Engineer: The target is a CooT family nickel-binding protein from Chloroflexota: MCLSNIFYVDSNGQQQEVMRDVAWMEAHDNGFLFVGLLGEQKFVQGEVRTIDFMDKHSVVLGVNIARHEQVSHASF

The starting binder is a nanobody, numbered sequentially along its chain: QVQLQESGGGLVQPGGSLRLSCAASGSTSGPLSMGWYRQTPGNQRELVATIIGSRLILYADSLKGRFTISRENAENTVYLQMNSLKPEDTAIYYCKYTKPTGFLDTADYWGQGTQVTVSS

Backbone model:
């Protein structure tokens, strides 16, 4: 069984490790709750950027991305 | 902003049972975790049982099998069923509620505590 490690990329592009050996995660409010096998828990505000199931067994979060309004095309 | 209402404590004979309840109120979207701690005179608060997220339940090893934590479907109320009570279970039982408050920040909210006394 391969446990996952959680990383966060900030607005400057810097990546940091948030938590190791995570057993499960779930959405909560504007972020995620991460829980280890021994009941360690952390909450991280953000959105999922990448999940690597095969090589790294990692979840990378980042800042919430603002949604853009759809822009109508102007006439030529 | 979260308020906790505990109930169900009291005096009981050894071997008896009690059911504690804790209801959370206020503007919440549900807790990250919610559970019970207890404190005996001269000691720090210790974990009794907690529910983490939607499905993980943890018990203190020494209490496993005698106590059961459960939650109402609405996630705002937790119960502690305490069976086969012993004098050493005498303590103040506190409800704890944990929620997010910022990027990596959480806040813990505690109830006022409810006294459980097990005495012959």
């Amino acid at each position: 069984m391969c446990l996952s490690n959680i990383f966060y990329v900030d607005s400057n592009g810097q990546q940091q490790e948030v938590m190791r050996d995570v057993a499960w995660m779930e959405a909560h409010d504007n972020g995620f709750l991460f829980v280890g096998l021994l009941g360690e828990q952390k909450f991280v505000q953000g959105e999922v950027r990448t999940i690597d199931f095969m090589d790294k067994h990692s979840v990378v979060l980042g800042v919430n991305i603002a949604r853009h309004e759809q822009v109508s095309h102007a006439s030529f | 902003q979260v308020q906790l209402q505990e109930s169900g404590g009291g005096l009981v004979q050894p071997g008896g049972s009690l059911r504690l309840s804790c209801a959370a109120s206020g503007s919440t979207s549900g807790p990250l975790s919610m559970g019970w701690y207890r404190q005996t005179p001269g000691n720090q608060r210790e974990l009794v049982a907690t529910i983490i997220g939607s499905r993980l339940i943890l018990y203190a090893d020494s209490l496993k099998g005698r106590f059961t934590i459960s939650r109402e479907n609405a996630e705002n109320t937790v119960y502690l069923q305490m069976n086969s009570l012993k004098p050493e279970d005498t303590a103040i039982y506190y409800c704890k509620y944990t929620k997010p408050t910022g990027f990596l920040d959480t806040a813990d909210y505690w109830g006022q505590g409810t006294q459980v006394t097990v005495s012959s």

Analyst: Every structure and binding verdict here is predicted from a model of the interface, not measured.

Engineer: Binder Leu32 rests against target His28, Leu33 and Phe43. Evaluate the effect of L32K on affinity.

Analyst: Predicted affinity decreases. The mutant has no reliable pose, but lysine probably pays for bringing a charge into a largely nonpolar patch.

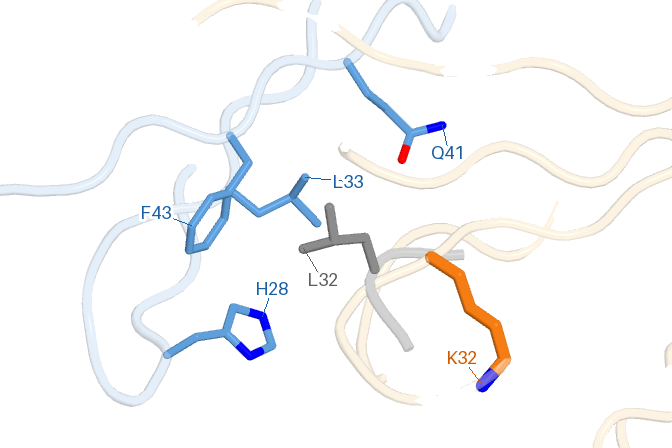
L32K, old side chain gray and new orange, with target His28, Leu33, Gln41 and Phe43 in blue. Throughout, dashed lines are the polar contacts of just the one model drawn; a bond that most other predictions lack is treated as absent in the text.

Engineer: Binder Ser54 hydrogen-bonds to target Glu26, while Phe103 touches target Tyr8 and pairs backbones with Gln45. Tell me plainly whether S54G/F103S helps or harms.

Analyst: It harms predicted binding, and the pose is uncertain. Losing either the hydroxyl or the aromatic ring could be responsible.

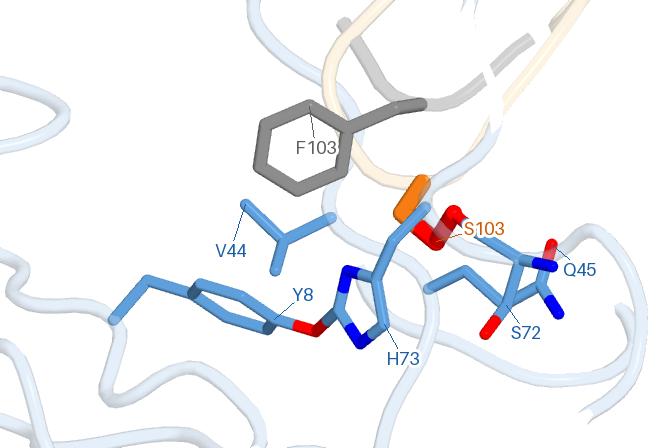
F103S with target Tyr8, Val44 and Gln45.

Engineer: Binder Leu104 lies against target Val44. In your opinion, does L104F push affinity up or down?

Analyst: Neither direction, the prediction suggests. Phenylalanine adds target Tyr8, and binder Leu56 reaches target Val35, but contacts with target Asp29 and Gly39 disappear. The gains and losses may cancel.

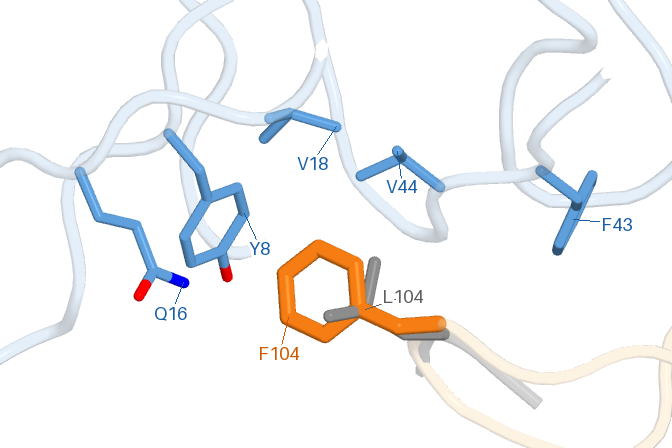
L104F with target Tyr8 and Val44.

Engineer: Binder Ser29, in CDR1, hydrogen-bonds to target Asp29. Evaluate S29F.

Analyst: No discernible effect on predicted affinity. The ring leans on the same aspartate, so that hydrogen bond seems dispensable.

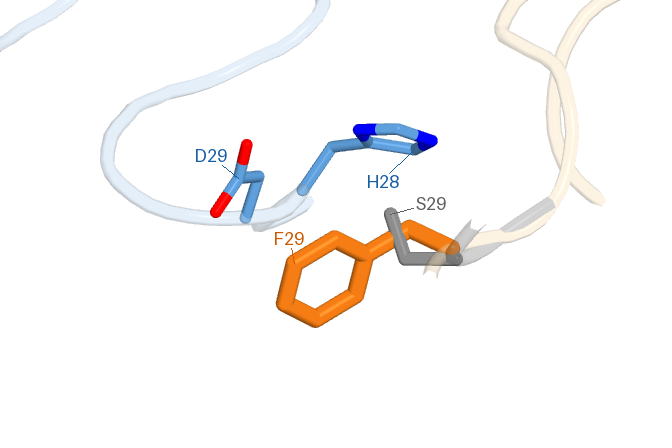
S29F with target His28 and Asp29.

Engineer: Binder Arg55, in CDR2, sits against target Trp24. Does R55F help or harm?

Analyst: Neither, really, in the model. Phenylalanine also covers Trp24, suggesting that either side chain supplies enough surface. Binder Leu56 gains target Val35, while binder Ser29 and Ile52 lose contacts.

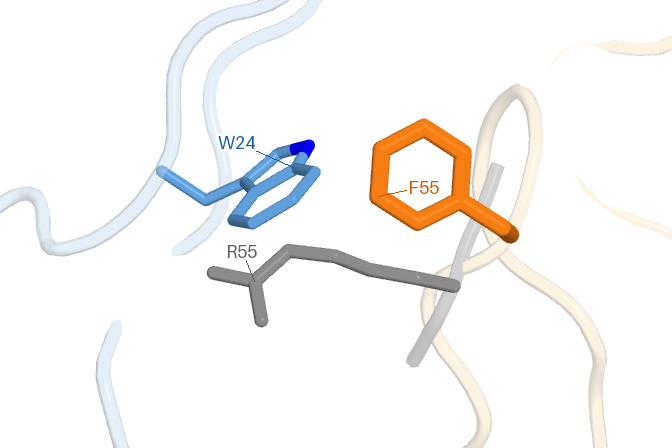
R55F with target Trp24.

Engineer: Binder Pro31 has a backbone hydrogen bond to target His28, and Leu104 touches target Val44. Does P31T/L104I push affinity up or down?

Analyst: Neither, as modelled, so the starting design remains the incumbent. Thr31 only grazes His28, while Ile104 adds target Val18. Binder Gly102 gains a backbone bond to target Gln45, but losses around target His28, Asp29 and Gly39 may offset the gains.

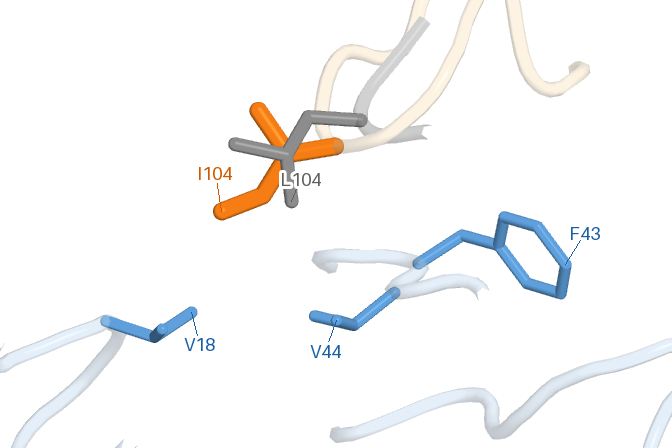
L104I with target Val18, Phe43 and Val44.

Engineer: Evaluate L104S, at that same leucine beside target Val44.

Analyst: Predicted affinity increases, making this the incumbent. Ser104 keeps Val44, touches target Phe76 and hydrogen-bonds to the backbone of target Ser75. Binder Phe103 gains target Val44 and Val71, and binder Gly102 bonds to target Gln45. A small polar residue may let the target's C-terminal tail settle against CDR3.

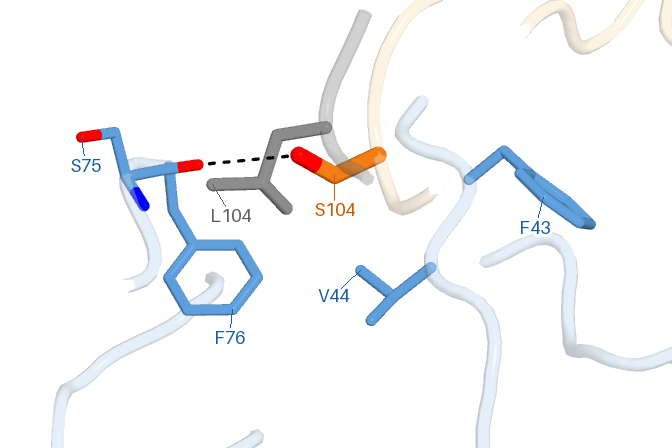
L104S with target Val44, Ser75 and Phe76.

Engineer: Binder Leu32 meets target His28, Leu33 and Phe43, and Ile52 meets target Val35 and Gln41. Tell me whether L32Y/I52F helps or harms.

Analyst: It harms predicted binding. No dependable pose emerges. Tyrosine may be too bulky for the leucine's site, but this mutant cannot separate the two changes.

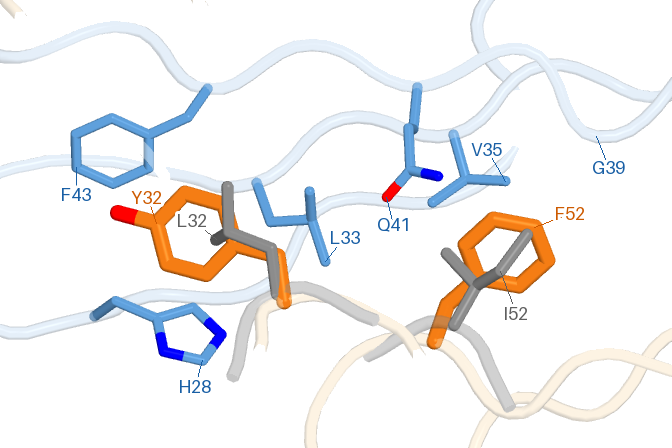
L32Y/I52F with target His28, Leu33, Val35, Gln41 and Phe43.

Engineer: Binder Gly102 bonds through its backbone to target Gln45. Does G102V send affinity up or down?

Analyst: Far down, by prediction. The model cannot place this mutant with confidence. The loop may need a backbone shape that glycine adopts easily, or lack room for a branched side chain.

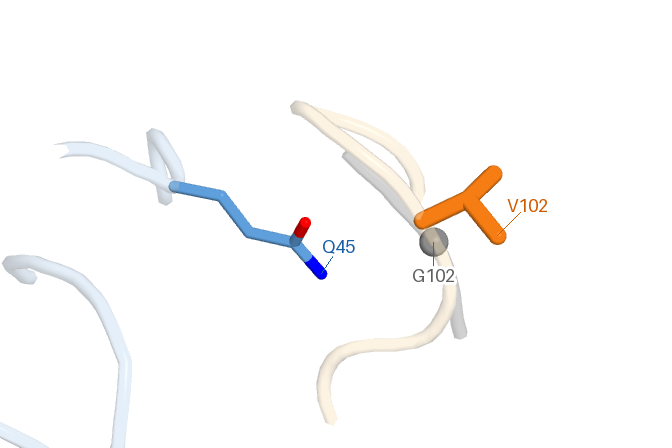
G102V with target Gln45.

Engineer: Binder Ile52 contacts target Val35 and Gln41. Evaluate I52Y.

Analyst: Predicted affinity increases greatly, and I52Y joins L104S in the incumbent. Tyr52 keeps both contacts, reaches target Gly39 and hydrogen-bonds to its backbone. The ring probably covers the strand surface while the hydroxyl anchors it. Since an aromatic fits here, L32Y/I52F may have suffered from Tyr32, from lacking this hydroxyl, or both.

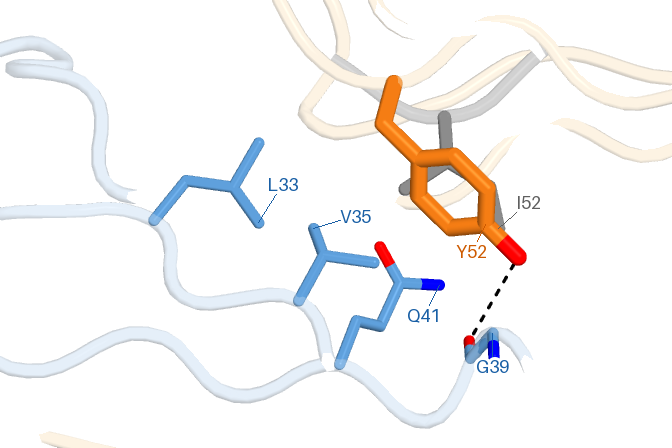
I52Y with target Val35, Gly39 and Gln41.

Engineer: Binder Ser29 now only brushes target Asp29. Binder Phe103 touches target Tyr8, Val44, Gln45, Val71, Ala74 and Phe76. Does S29D/F103L help or harm?

Analyst: It harms, the model says. The binder's new aspartate finds no stable partner, and Leu103 keeps only Gln45, including the backbone bond. Losing the ring's broad packing is the likely cause, though repulsion between the two aspartates could contribute.

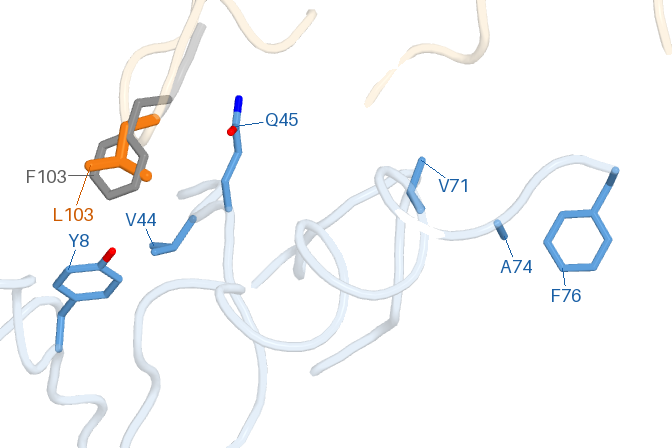
F103L with target Tyr8, Val44, Gln45, Val71, Ala74 and Phe76.

Engineer: Binder Pro31 now scarcely reaches target His28, and Ser54 hydrogen-bonds to target Glu26. Which way does P31E/S54W push affinity?

Analyst: Sharply down, in the prediction. Glu31 stays marginal, Trp54 still bonds to Glu26 and lies against it, and binder Gly30 loses its backbone bond to His28. These contacts do not readily explain so large a drop.

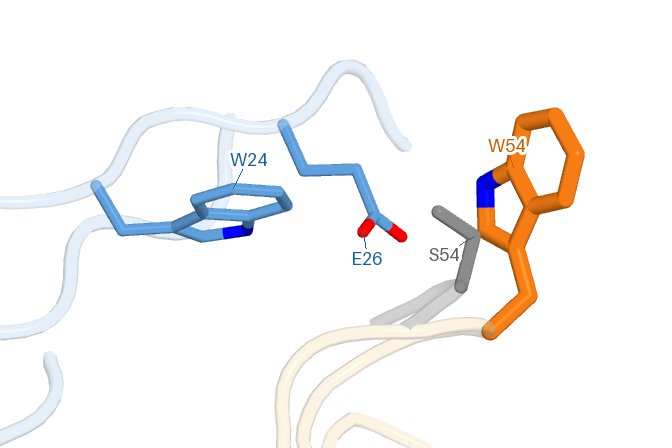
S54W with target Trp24 and Glu26.

Engineer: Binder Gly53 lightly touches target Glu26 and Leu33, and Phe103 spans target Tyr8, Val44, Gln45 and the tail. Evaluate G53H/F103V.

Analyst: Predicted affinity decreases greatly, with no trustworthy pose. Histidine may crowd the target's strands, and valine probably cannot cover what the ring does. Either could dominate.

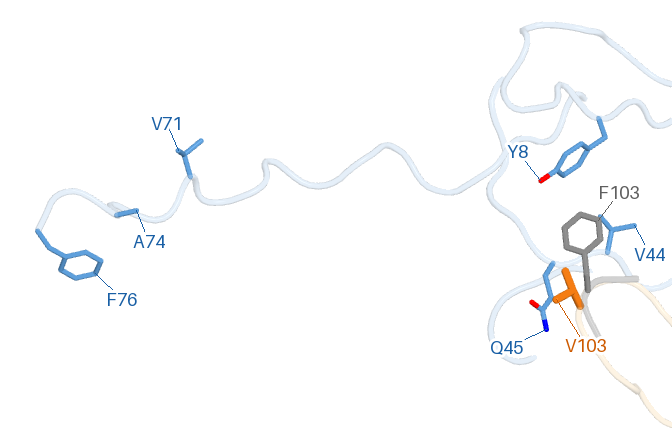
F103V with target Tyr8, Val44, Gln45 and Phe76.

Engineer: L32E/G53N changes that same glycine and the leucine against target His28, Leu33 and Phe43. Plainly, does it help or harm?

Analyst: It harms predicted binding severely. The placement is again uncertain. Like lysine, glutamate would put a charge on a nonpolar patch, though asparagine may also fit poorly where glycine sits.

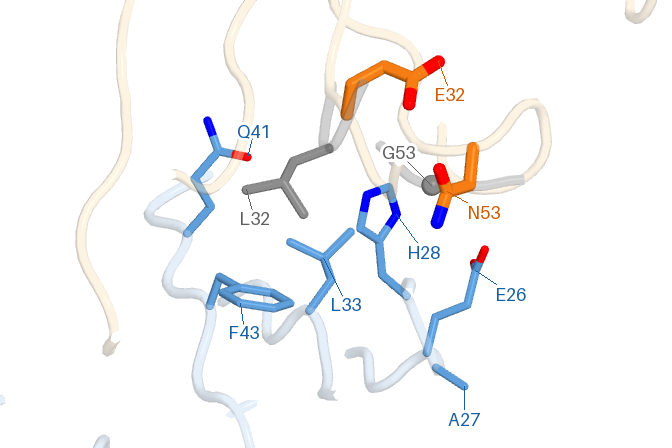
L32E/G53N laid onto the incumbent's pose, with target Glu26, His28, Leu33 and Phe43.

Engineer: Binder Ser104 bonds to the backbone of target Ser75 and touches Phe76. Does S104G move affinity up or down?

Analyst: Down, as computed. Gly104 merely skims target Lys42 and Phe43, and binder Gly102 and Phe103 both lose their bonds to target Gln45. Smallness alone seems insufficient: serine's hydroxyl, or its less flexible backbone, may hold the loop in place.

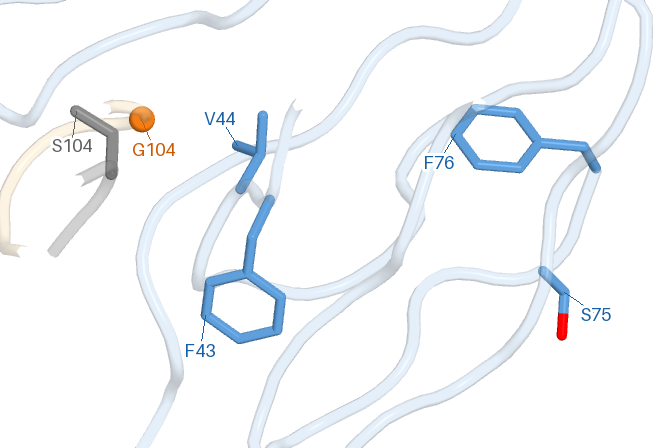
S104G with target Phe43, Val44, Ser75 and Phe76.

Engineer: Binder Tyr52 engages target Val35, Gly39 and Gln41, and Leu56 rests on target Trp24 and Val35. Evaluate Y52L/L56I.

Analyst: Predicted affinity decreases steeply. Leu52 retains only Val35 and loses the hydrogen bond, while Ile56 keeps both partners. That points to the missing tyrosine, consistent with I52Y alone, although Ile56 could share the blame.

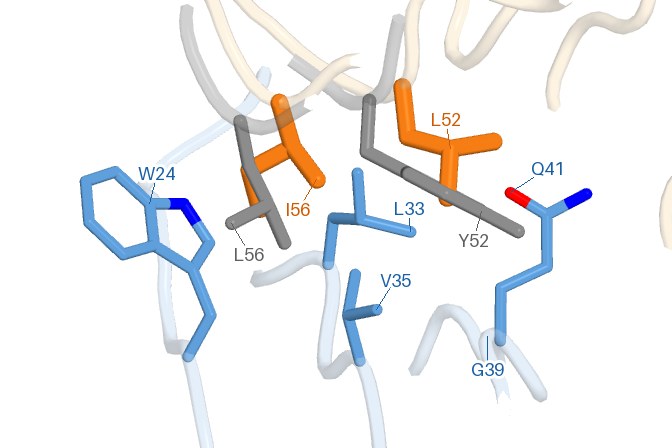
Y52L/L56I with target Trp24, Val35, Gly39 and Gln41.

Engineer: Binder Gly30 has a backbone bond to target His28, and Leu56 touches target Trp24 and Val35. Does G30N/L56F help or harm?

Analyst: It helps predicted binding, and both changes enter the incumbent. Asn30 keeps the bond and adds packing against His28. Phe56 has the same partners as leucine, perhaps with a better fit against the tryptophan. Neither change can be credited alone.

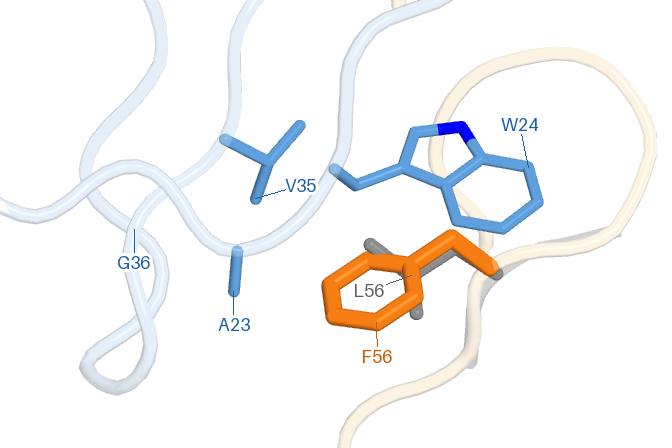
L56F with target Trp24 and Val35.

Engineer: Which design is best overall?

Analyst: The one carrying G30N/I52Y/L56F/L104S, which has a confidently modelled interface and is predicted to bind far better than the start: QVQLQESGGGLVQPGGSLRLSCAASGSTSNPLSMGWYRQTPGNQRELVATIYGSRFILYADSLKGRFTISRENAENTVYLQMNSLKPEDTAIYYCKYTKPTGFSDTADYWGQGTQVTVSS

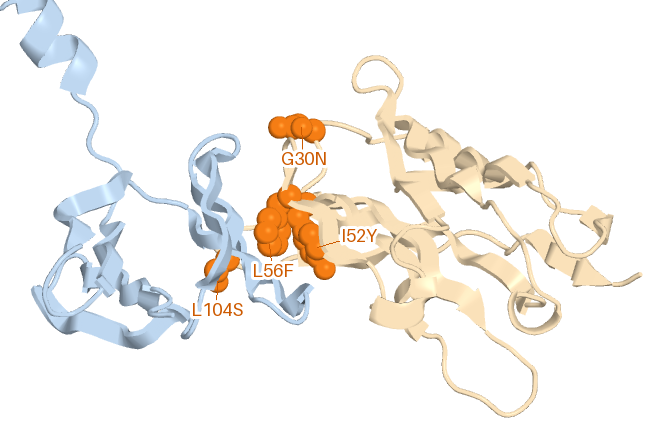
The final complex, target pale blue and binder pale orange, with the G30N/I52Y/L56F/L104S side chains as orange spheres.

Engineer: What does this target want from a binder?

Analyst: The predictions favor nonpolar cover for its strands, secured by hydrogen bonds. The clearest case is binder Tyr52, lying across target Val35 and Gln41 and bonding to the Gly39 backbone. In CDR3, they favor glycine at 102, an aromatic ring at 103 against target Tyr8, Val44 and Gln45, and a small polar serine at 104. The contacts with the target's tail are absent from the final model, so that explanation for serine stays tentative.

They also favor keeping binder Leu32 on target His28, Leu33 and Phe43, and adding Asn30 and Phe56 as a pair. Binder Ser33 and Thr98 bond to target Gln41, and Ser54 to target Glu26. Binder positions 29 and 55 tolerate phenylalanine without gain.

The predictions argue against a charge at binder position 32, valine at 102 and glycine at 104. Smaller residues at 52 or 103, larger ones at 53 and replacements for Ser54 also look unfavorable, though that evidence comes from paired changes.